# Side-chain swaps in a nanobody against a Flavobacteriaceae carrier domain-containing protein

Target sequence, possibly one domain of the protein: MEITEKNLKEILKKSYHGDLDEIEMTSELSQIVDSLDMLDFYMHLEETYEIQIPDEDVDKLKTFQDVKQYIEEKLN

Starting nanobody (VHH): QVQLQESGGGLVQAGGSLRLSCAASGRTDSIKVMGWFRQAPGKEREFVAAVVSSWGFTYNADSVKGRFTISRDNAKNTVSLQMNSLKPEDTAVYYCAADDSARRLVENAEYWGQGTQVTVSS

The predicted pose of the binder on its target:
Amino acid sequence: MEITEKNLKEILKKSYHGDLDEIEMTSELSQIVDSLDMLDFYMHLEETYEIQIPDEDVDKLKTFQDVKQYIEEKLN
Amino acid sequence: QVQLQESGGGLVQAGGSLRLSCAASGRTDSIKVMGWFRQAPGKEREFVAAVVSSWGFTYNADSVKGRFTISRDNAKNTVSLQMNSLKPEDTAVYYCAADDSARRLVENAEYWGQGTQVTVSS
């Protein structure tokens, strides 16, 4: 299954209420989304894809492209 | 439906350490974030630290960074706060809190413990 920008925006929307159209696959999320909404985003990713994201992996997830690659590796 | 019980408070000299614990019981499957707040006499309750998920994403208030460490114990639904380099201004009642999101916990947590007193003497 391929994880798309649309899929990731739908998940981010559960906590982030700003303008999703300004976010691209390579956008640095921490510059746009505050830290509390990012924590909730990571939690929603775990729930949606039924995966575990250890705290040491969070620093690797700076863009939607990073998130897509990470989750696809976890799901194979 | 969720009960939170704090423990570990007490009297300690400045520079000392304490470890607080909070155990959640009841219908805990809706609890995804746990954290600590504190309230000193005459002041508003303030956020101290939170941990998201069992894998341990943490978030600390600036006033306690480097001195306090929140962690999840081996037992599920138990969270601890290790408080080092304690100062008299850390004196407060410390409350455990829980909710299903980090935003809700920080802004308007649904579940609260009864509090445990921490007193730091000079």

The site combined hydrophobic helical residues of the target (L36, L39, Y42, M43, V58) with acidic ones (D37, D40, E46, E47, D55), bordered by loop residues D34 and Q52 to P54. The starting nanobody met it with K32 in CDR1, V52, W55, F57 and Y59 in CDR2, and A102, R103 and V106 in CDR3. Numbering is sequential along each chain, not by an antibody scheme.

All structures and outcomes were computed, and nothing was measured in a laboratory. Each trial swapped nanobody residues in the reference, the best design up to that point, and was compared with it.

## 1. F57Y/R103V

F57Y/R103V was predicted to destabilize the complex. In CDR2, F57 had rested against target L39, Y42, I53, D55 and V58, while R103 in CDR3 had formed salt bridges with target D34 and D37. The variant could not be placed reliably, so its contacts were unknown. Either the added hydroxyl or the lost charge could have been responsible, and the starting design remained the reference.

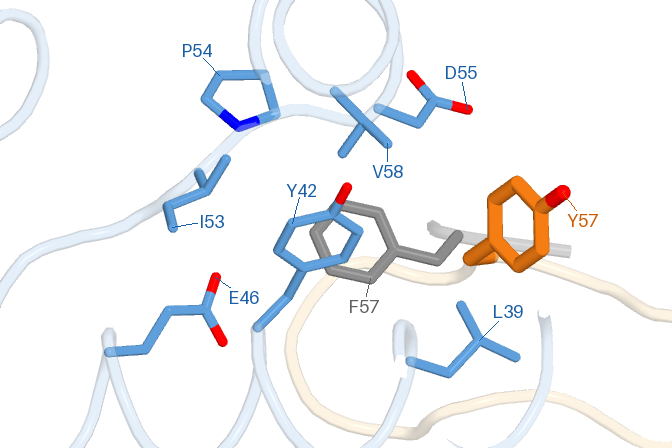
F57Y (old side chain gray, new orange) is shown with target residues in blue, including L39, Y42, I53 and V58. Throughout, dashed lines are the polar contacts of just the one model drawn; a bond that most other predictions lack is treated as absent in the text.

## 2. D100S

Predicted binding was essentially unchanged by D100S. This CDR3 position only grazed target M43, whether as aspartate or serine, which suggested that its charge mattered little to the interface. The swap was not kept.

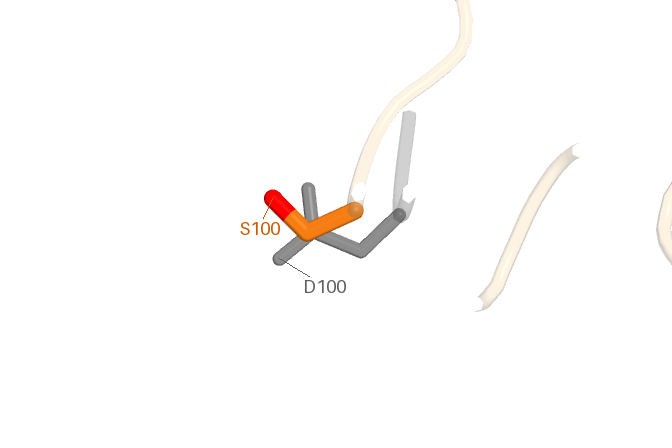
D100S is shown with no target residue near enough to be drawn.

## 3. W55G

W55G gave a predicted gain. The CDR2 tryptophan had lain against target E46 and Q52, and glycine made only marginal contact with E46. However, neighboring nanobody S54 gained a hydrogen bond to E46. Removing the bulky ring may have let the loop offer polar groups to this carboxylate, a better match than an aromatic face. The W55G design became the reference.

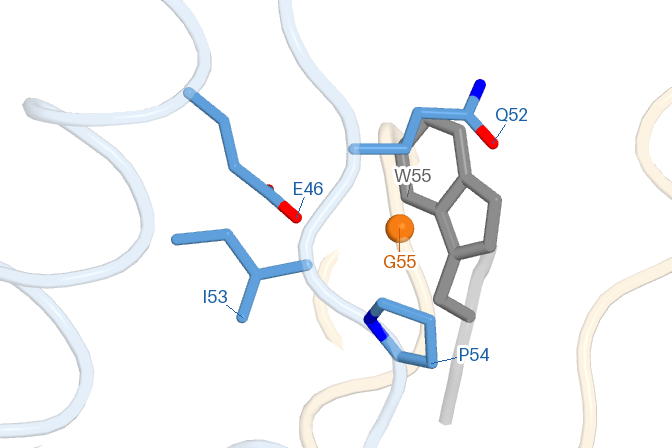
W55G is shown beside target E46, Q52, I53 and P54.

## 4. F57I

The modelled interface improved greatly with F57I. Phenylalanine had contacted target L39, Y42, E46, I53 and V58, whereas isoleucine kept only Y42, I53 and V58. A compact, branched side chain probably fitted this hydrophobic patch better, despite touching less of the target.

F57I was carried forward with W55G. In this new reference, nanobody S53, S54 and the G55 backbone hydrogen-bonded to target E46, and nanobody T58 to target D55.

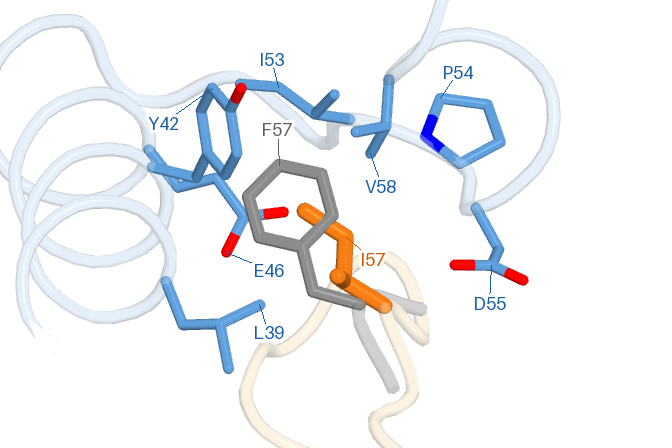
F57I is shown among target L39, Y42, E46, I53 and V58.

## 5. G55Y/I57R

G55Y/I57R produced a large predicted loss and was dropped. Tyrosine leaned on target E46 and Q52, but gave up the glycine's backbone hydrogen bond. Arginine left the hydrophobic patch, instead touching target L39, forming salt bridges with E46 and D55, and bonding to the I53 backbone. The hydrogen bonds from nanobody S54 and T58 also disappeared. The new charge pairs evidently did not compensate, although the swaps could not be judged separately.

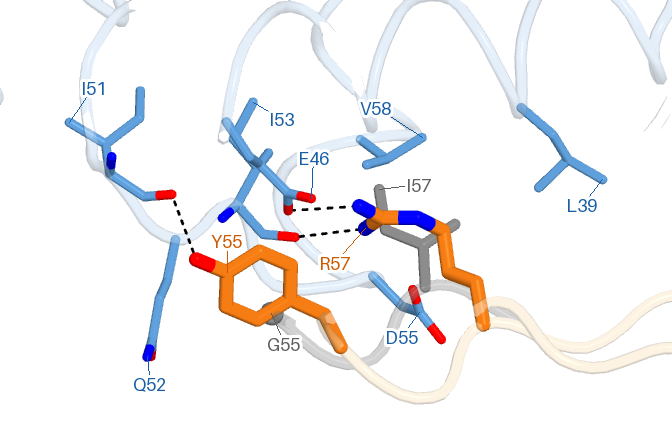
I57R and G55Y are shown with target L39, E46, Q52, I53, D55 and V58.

## 6. S101Y

S101Y was expected to hurt binding and was not retained. The CDR3 serine had only brushed target D40 and M43, and tyrosine pressed against D40. A large ring may have been a poor neighbor for that carboxylate, but the contacts gave no clear explanation.

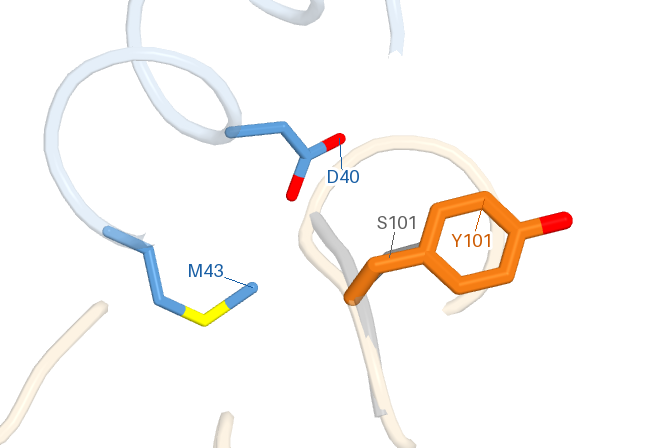
S101Y is shown near target D40 and M43.

## 7. T58Y/R103Y

Predicted binding was sharply reduced by T58Y/R103Y, and the reference stood. T58 in CDR2 had hydrogen-bonded to target D55 through its backbone and side chain, and R103 had paired with target D34 and D37. No dependable arrangement emerged for the variant. Both swaps placed an uncharged ring where a residue had engaged acidic partners, so either could have contributed.

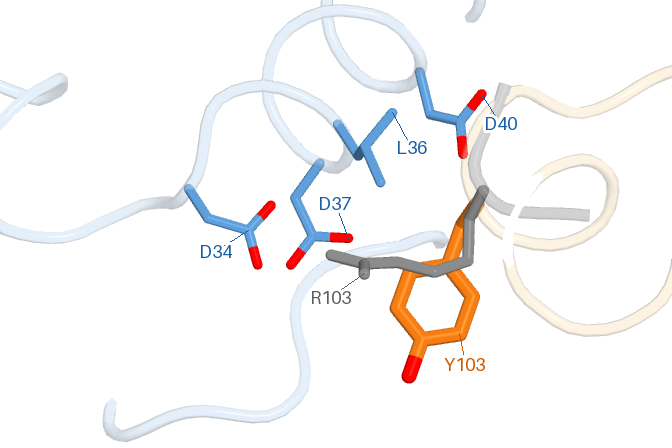
R103Y is shown with target D34, L36, D37 and D40.

## 8. A102I

A102I was predicted to have little effect and was not adopted. Like alanine, isoleucine at this CDR3 position touched target L39 and kept a backbone hydrogen bond to D40. In CDR2, nanobody G56 gained a backbone bond with target D55, while V52 lost target L39, G55 lost E46 and I57 lost I53. The extra bulk appeared to be tolerated, with contacts redistributed to no net benefit.

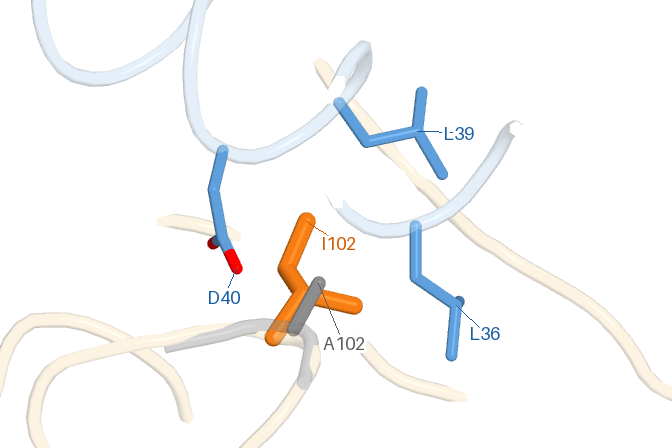
A102I is shown beside target L36, L39 and D40.

## 9. R103F

R103F was predicted to destabilize the complex severely and was discarded. Phenylalanine preserved the packing on target L36 and the backbone hydrogen bond to D40, but not the salt bridges with D34 and D37. Nanobody S54 also lost its bond to target E46. This lone swap suggested that hydrophobic contact could not replace positive charge beside the aspartates.

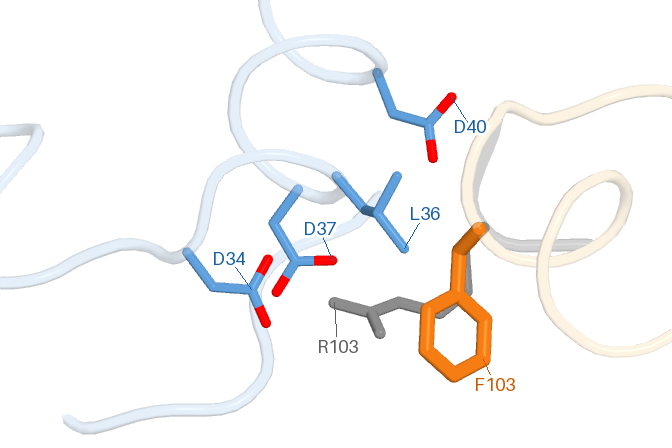
R103F is shown with target D34, L36, D37 and D40.

## 10. R103N

The modelled interface deteriorated with R103N, so arginine stayed. Asparagine retained the contact with target L36 and the backbone bond to D40, and hydrogen-bonded to D37 and D40 in place of the salt bridges. The loss was smaller than with phenylalanine, consistent with a neutral polar group partly satisfying an acidic patch that preferred a long, charged partner.

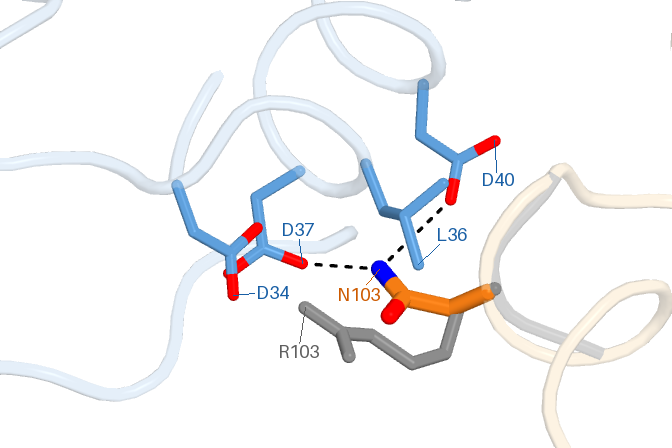
R103N is shown with target D34, L36, D37 and D40.

## 11. S53N

S53N left predicted binding about the same and was not carried forward. The CDR2 serine had hydrogen-bonded to target E46, whereas asparagine made no consistent contact with the target. That bond seemed dispensable, perhaps because nanobody S54 and G55 also engaged E46.

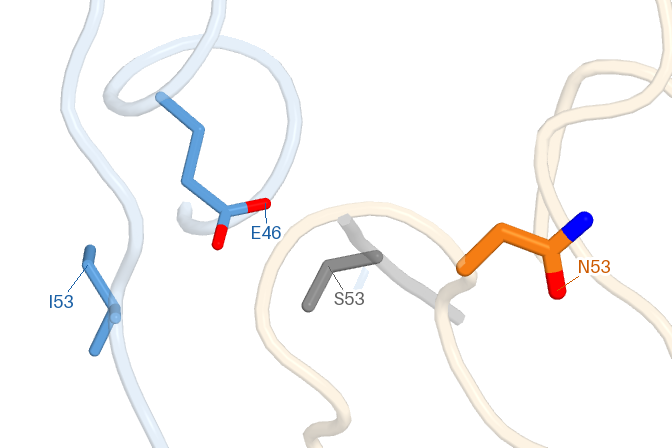
S53N is shown near target E46 and I53.

## 12. G55Y/Y59F

G55Y/Y59F resulted in a predicted loss and was set aside. Tyrosine at 55 rested on target Q52, and the bonds from this position and nanobody S54 to target E46 vanished. Phenylalanine at 59, also in CDR2, kept the packing on target L36 and L39, although nanobody V52 lost L39. These contacts pointed more toward position 55, but a role for the hydroxyl of Y59 could not be excluded.

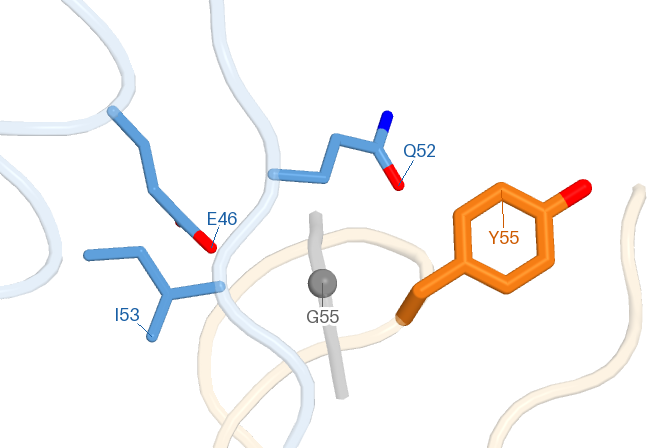
G55Y is shown beside target E46, Q52 and I53.

## 13. Y59Q

Y59Q was expected to hurt, and the reference was kept. The tyrosine ring had covered target L36 and L39, whereas glutamine made only glancing contact with S35 and L39. A flexible, polar side chain probably could not replace a broad ring against the leucines.

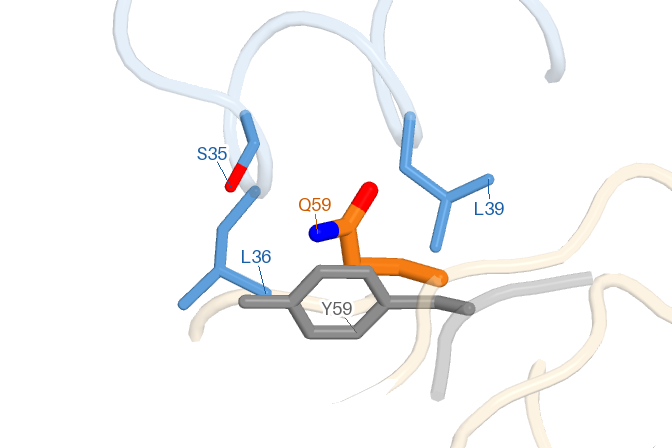
Y59Q is shown with target S35, L36 and L39.

## 14. T58H/A102N

Predicted binding was reduced by T58H/A102N, and neither swap was kept. Histidine touched target D55 without the threonine's hydrogen bonds. Asparagine preserved the alanine's contacts and added packing and a side-chain bond to target D40. Nanobody V52, G55 and I57 lost the same contacts as with A102I, which had been neutral. The cost therefore more plausibly came from the missing bonds to target D55 or from an amide beside target L39.

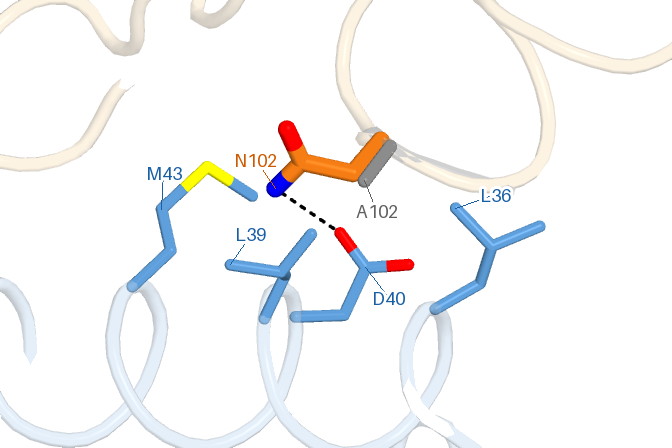
A102N is shown with target L36, L39, D40 and M43.

## 15. G55K

G55K was predicted to destabilize the complex and was rejected. Despite its charge, lysine formed no salt bridge with target E46. It lay against target Q52, and the backbone bond to E46 was lost. Together with the result for tryptophan, this suggested that the position was better without a large side chain.

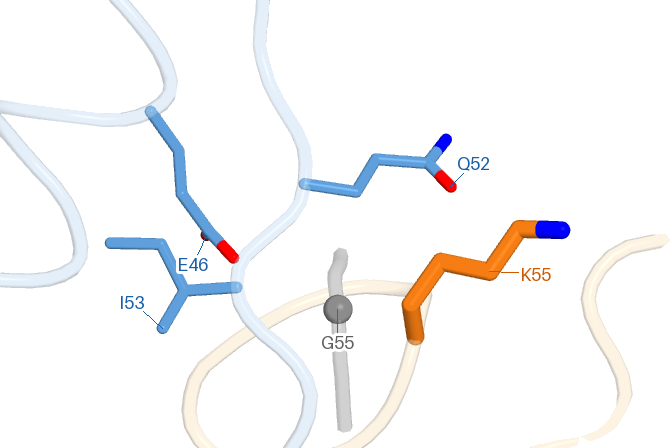
G55K is shown beside target E46, Q52 and I53.

## 16. S101M/A102L

S101M/A102L was predicted to stabilize the complex and became the reference. Methionine reached target S15 and D40, where serine had hardly engaged the surface. Leucine kept the contact with target L39 and the backbone bond to D40, and extended to L36. Nanobody S53 also gained contact with target M43. These unbranched or distally branched side chains may have followed the surface better than the earlier tyrosine and isoleucine, but neither was tested alone.

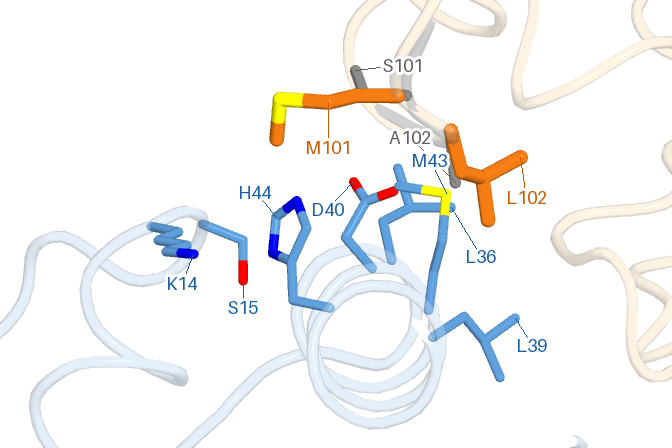
A102L and S101M are shown with target residues including S15, L36, L39, D40 and M43.

## 17. G55T/Y59V

G55T/Y59V caused a large predicted loss, leaving the reference in place. Threonine exchanged the backbone bond to target E46 for one with the backbone of target D55, and valine touched target L36 but no longer L39. Nanobody V52 moved from target L39 to M43, S53 lost M43 and E46, and I57 gained target D55. CDR2 appeared to have shifted, though neither swap could be singled out as the cause.

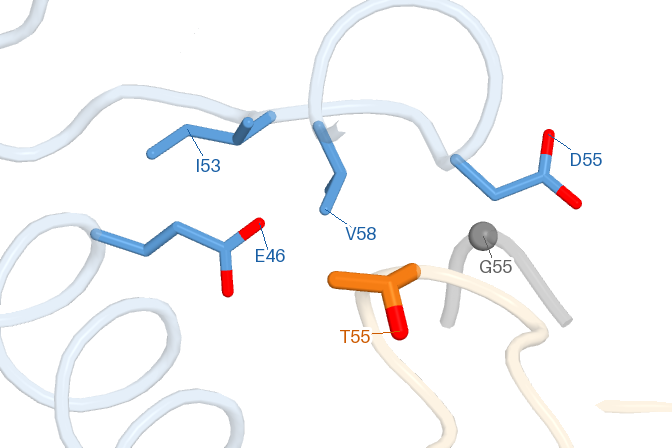
G55T is shown with target E46, I53, D55 and V58, with the old binder overlaid on the new pose.

## The resulting design and the target's preferences

The best design carried W55G/F57I/S101M/A102L. Its interface was modelled with confidence, and its predicted binding was far better than that of the starting nanobody.

Final sequence: QVQLQESGGGLVQAGGSLRLSCAASGRTDSIKVMGWFRQAPGKEREFVAAVVSSGGITYNADSVKGRFTISRDNAKNTVSLQMNSLKPEDTAVYYCAADDMLRRLVENAEYWGQGTQVTVSS

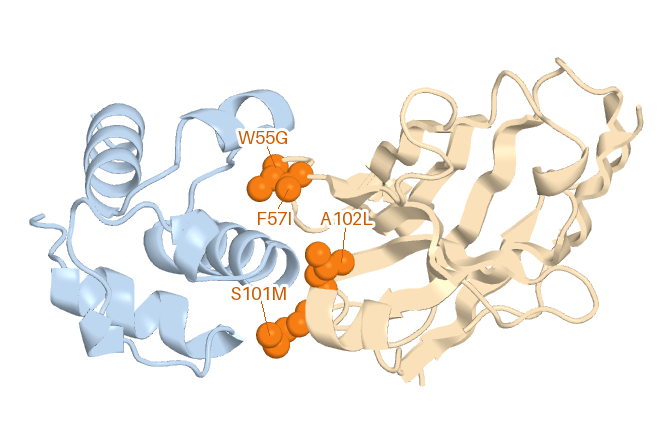
The whole final complex is shown with the target in pale blue, the binder in pale orange and the side chains that differ from the start as orange spheres.

In CDR2, the predictions favored a compact hydrophobic side chain at 57, with isoleucine against target Y42, I53 and V58. They favored glycine at 55, where the loop hydrogen-bonded to target E46, and an aromatic ring at 59 over target L36 and L39. Threonine at 58 supplied hydrogen bonds to target D55, though it was only replaced in combination with other swaps.

In CDR3, the predictions favored arginine at 103 facing target D34 and D37, and the pairing of M101 with L102 along target S15, L36, L39 and D40. Nanobody K32, V52 and V106 also contacted the target but were never varied, while D100 and S53 each tolerated the swap tried.

The predictions argued against large side chains at 55, tyrosine at 101, glutamine at 59 and, above all, a hydrophobic ring in place of the charge at 103. Added contacts alone did not ensure a predicted gain, and the favored side chains were those whose size and chemistry appeared to match the surface opposite them.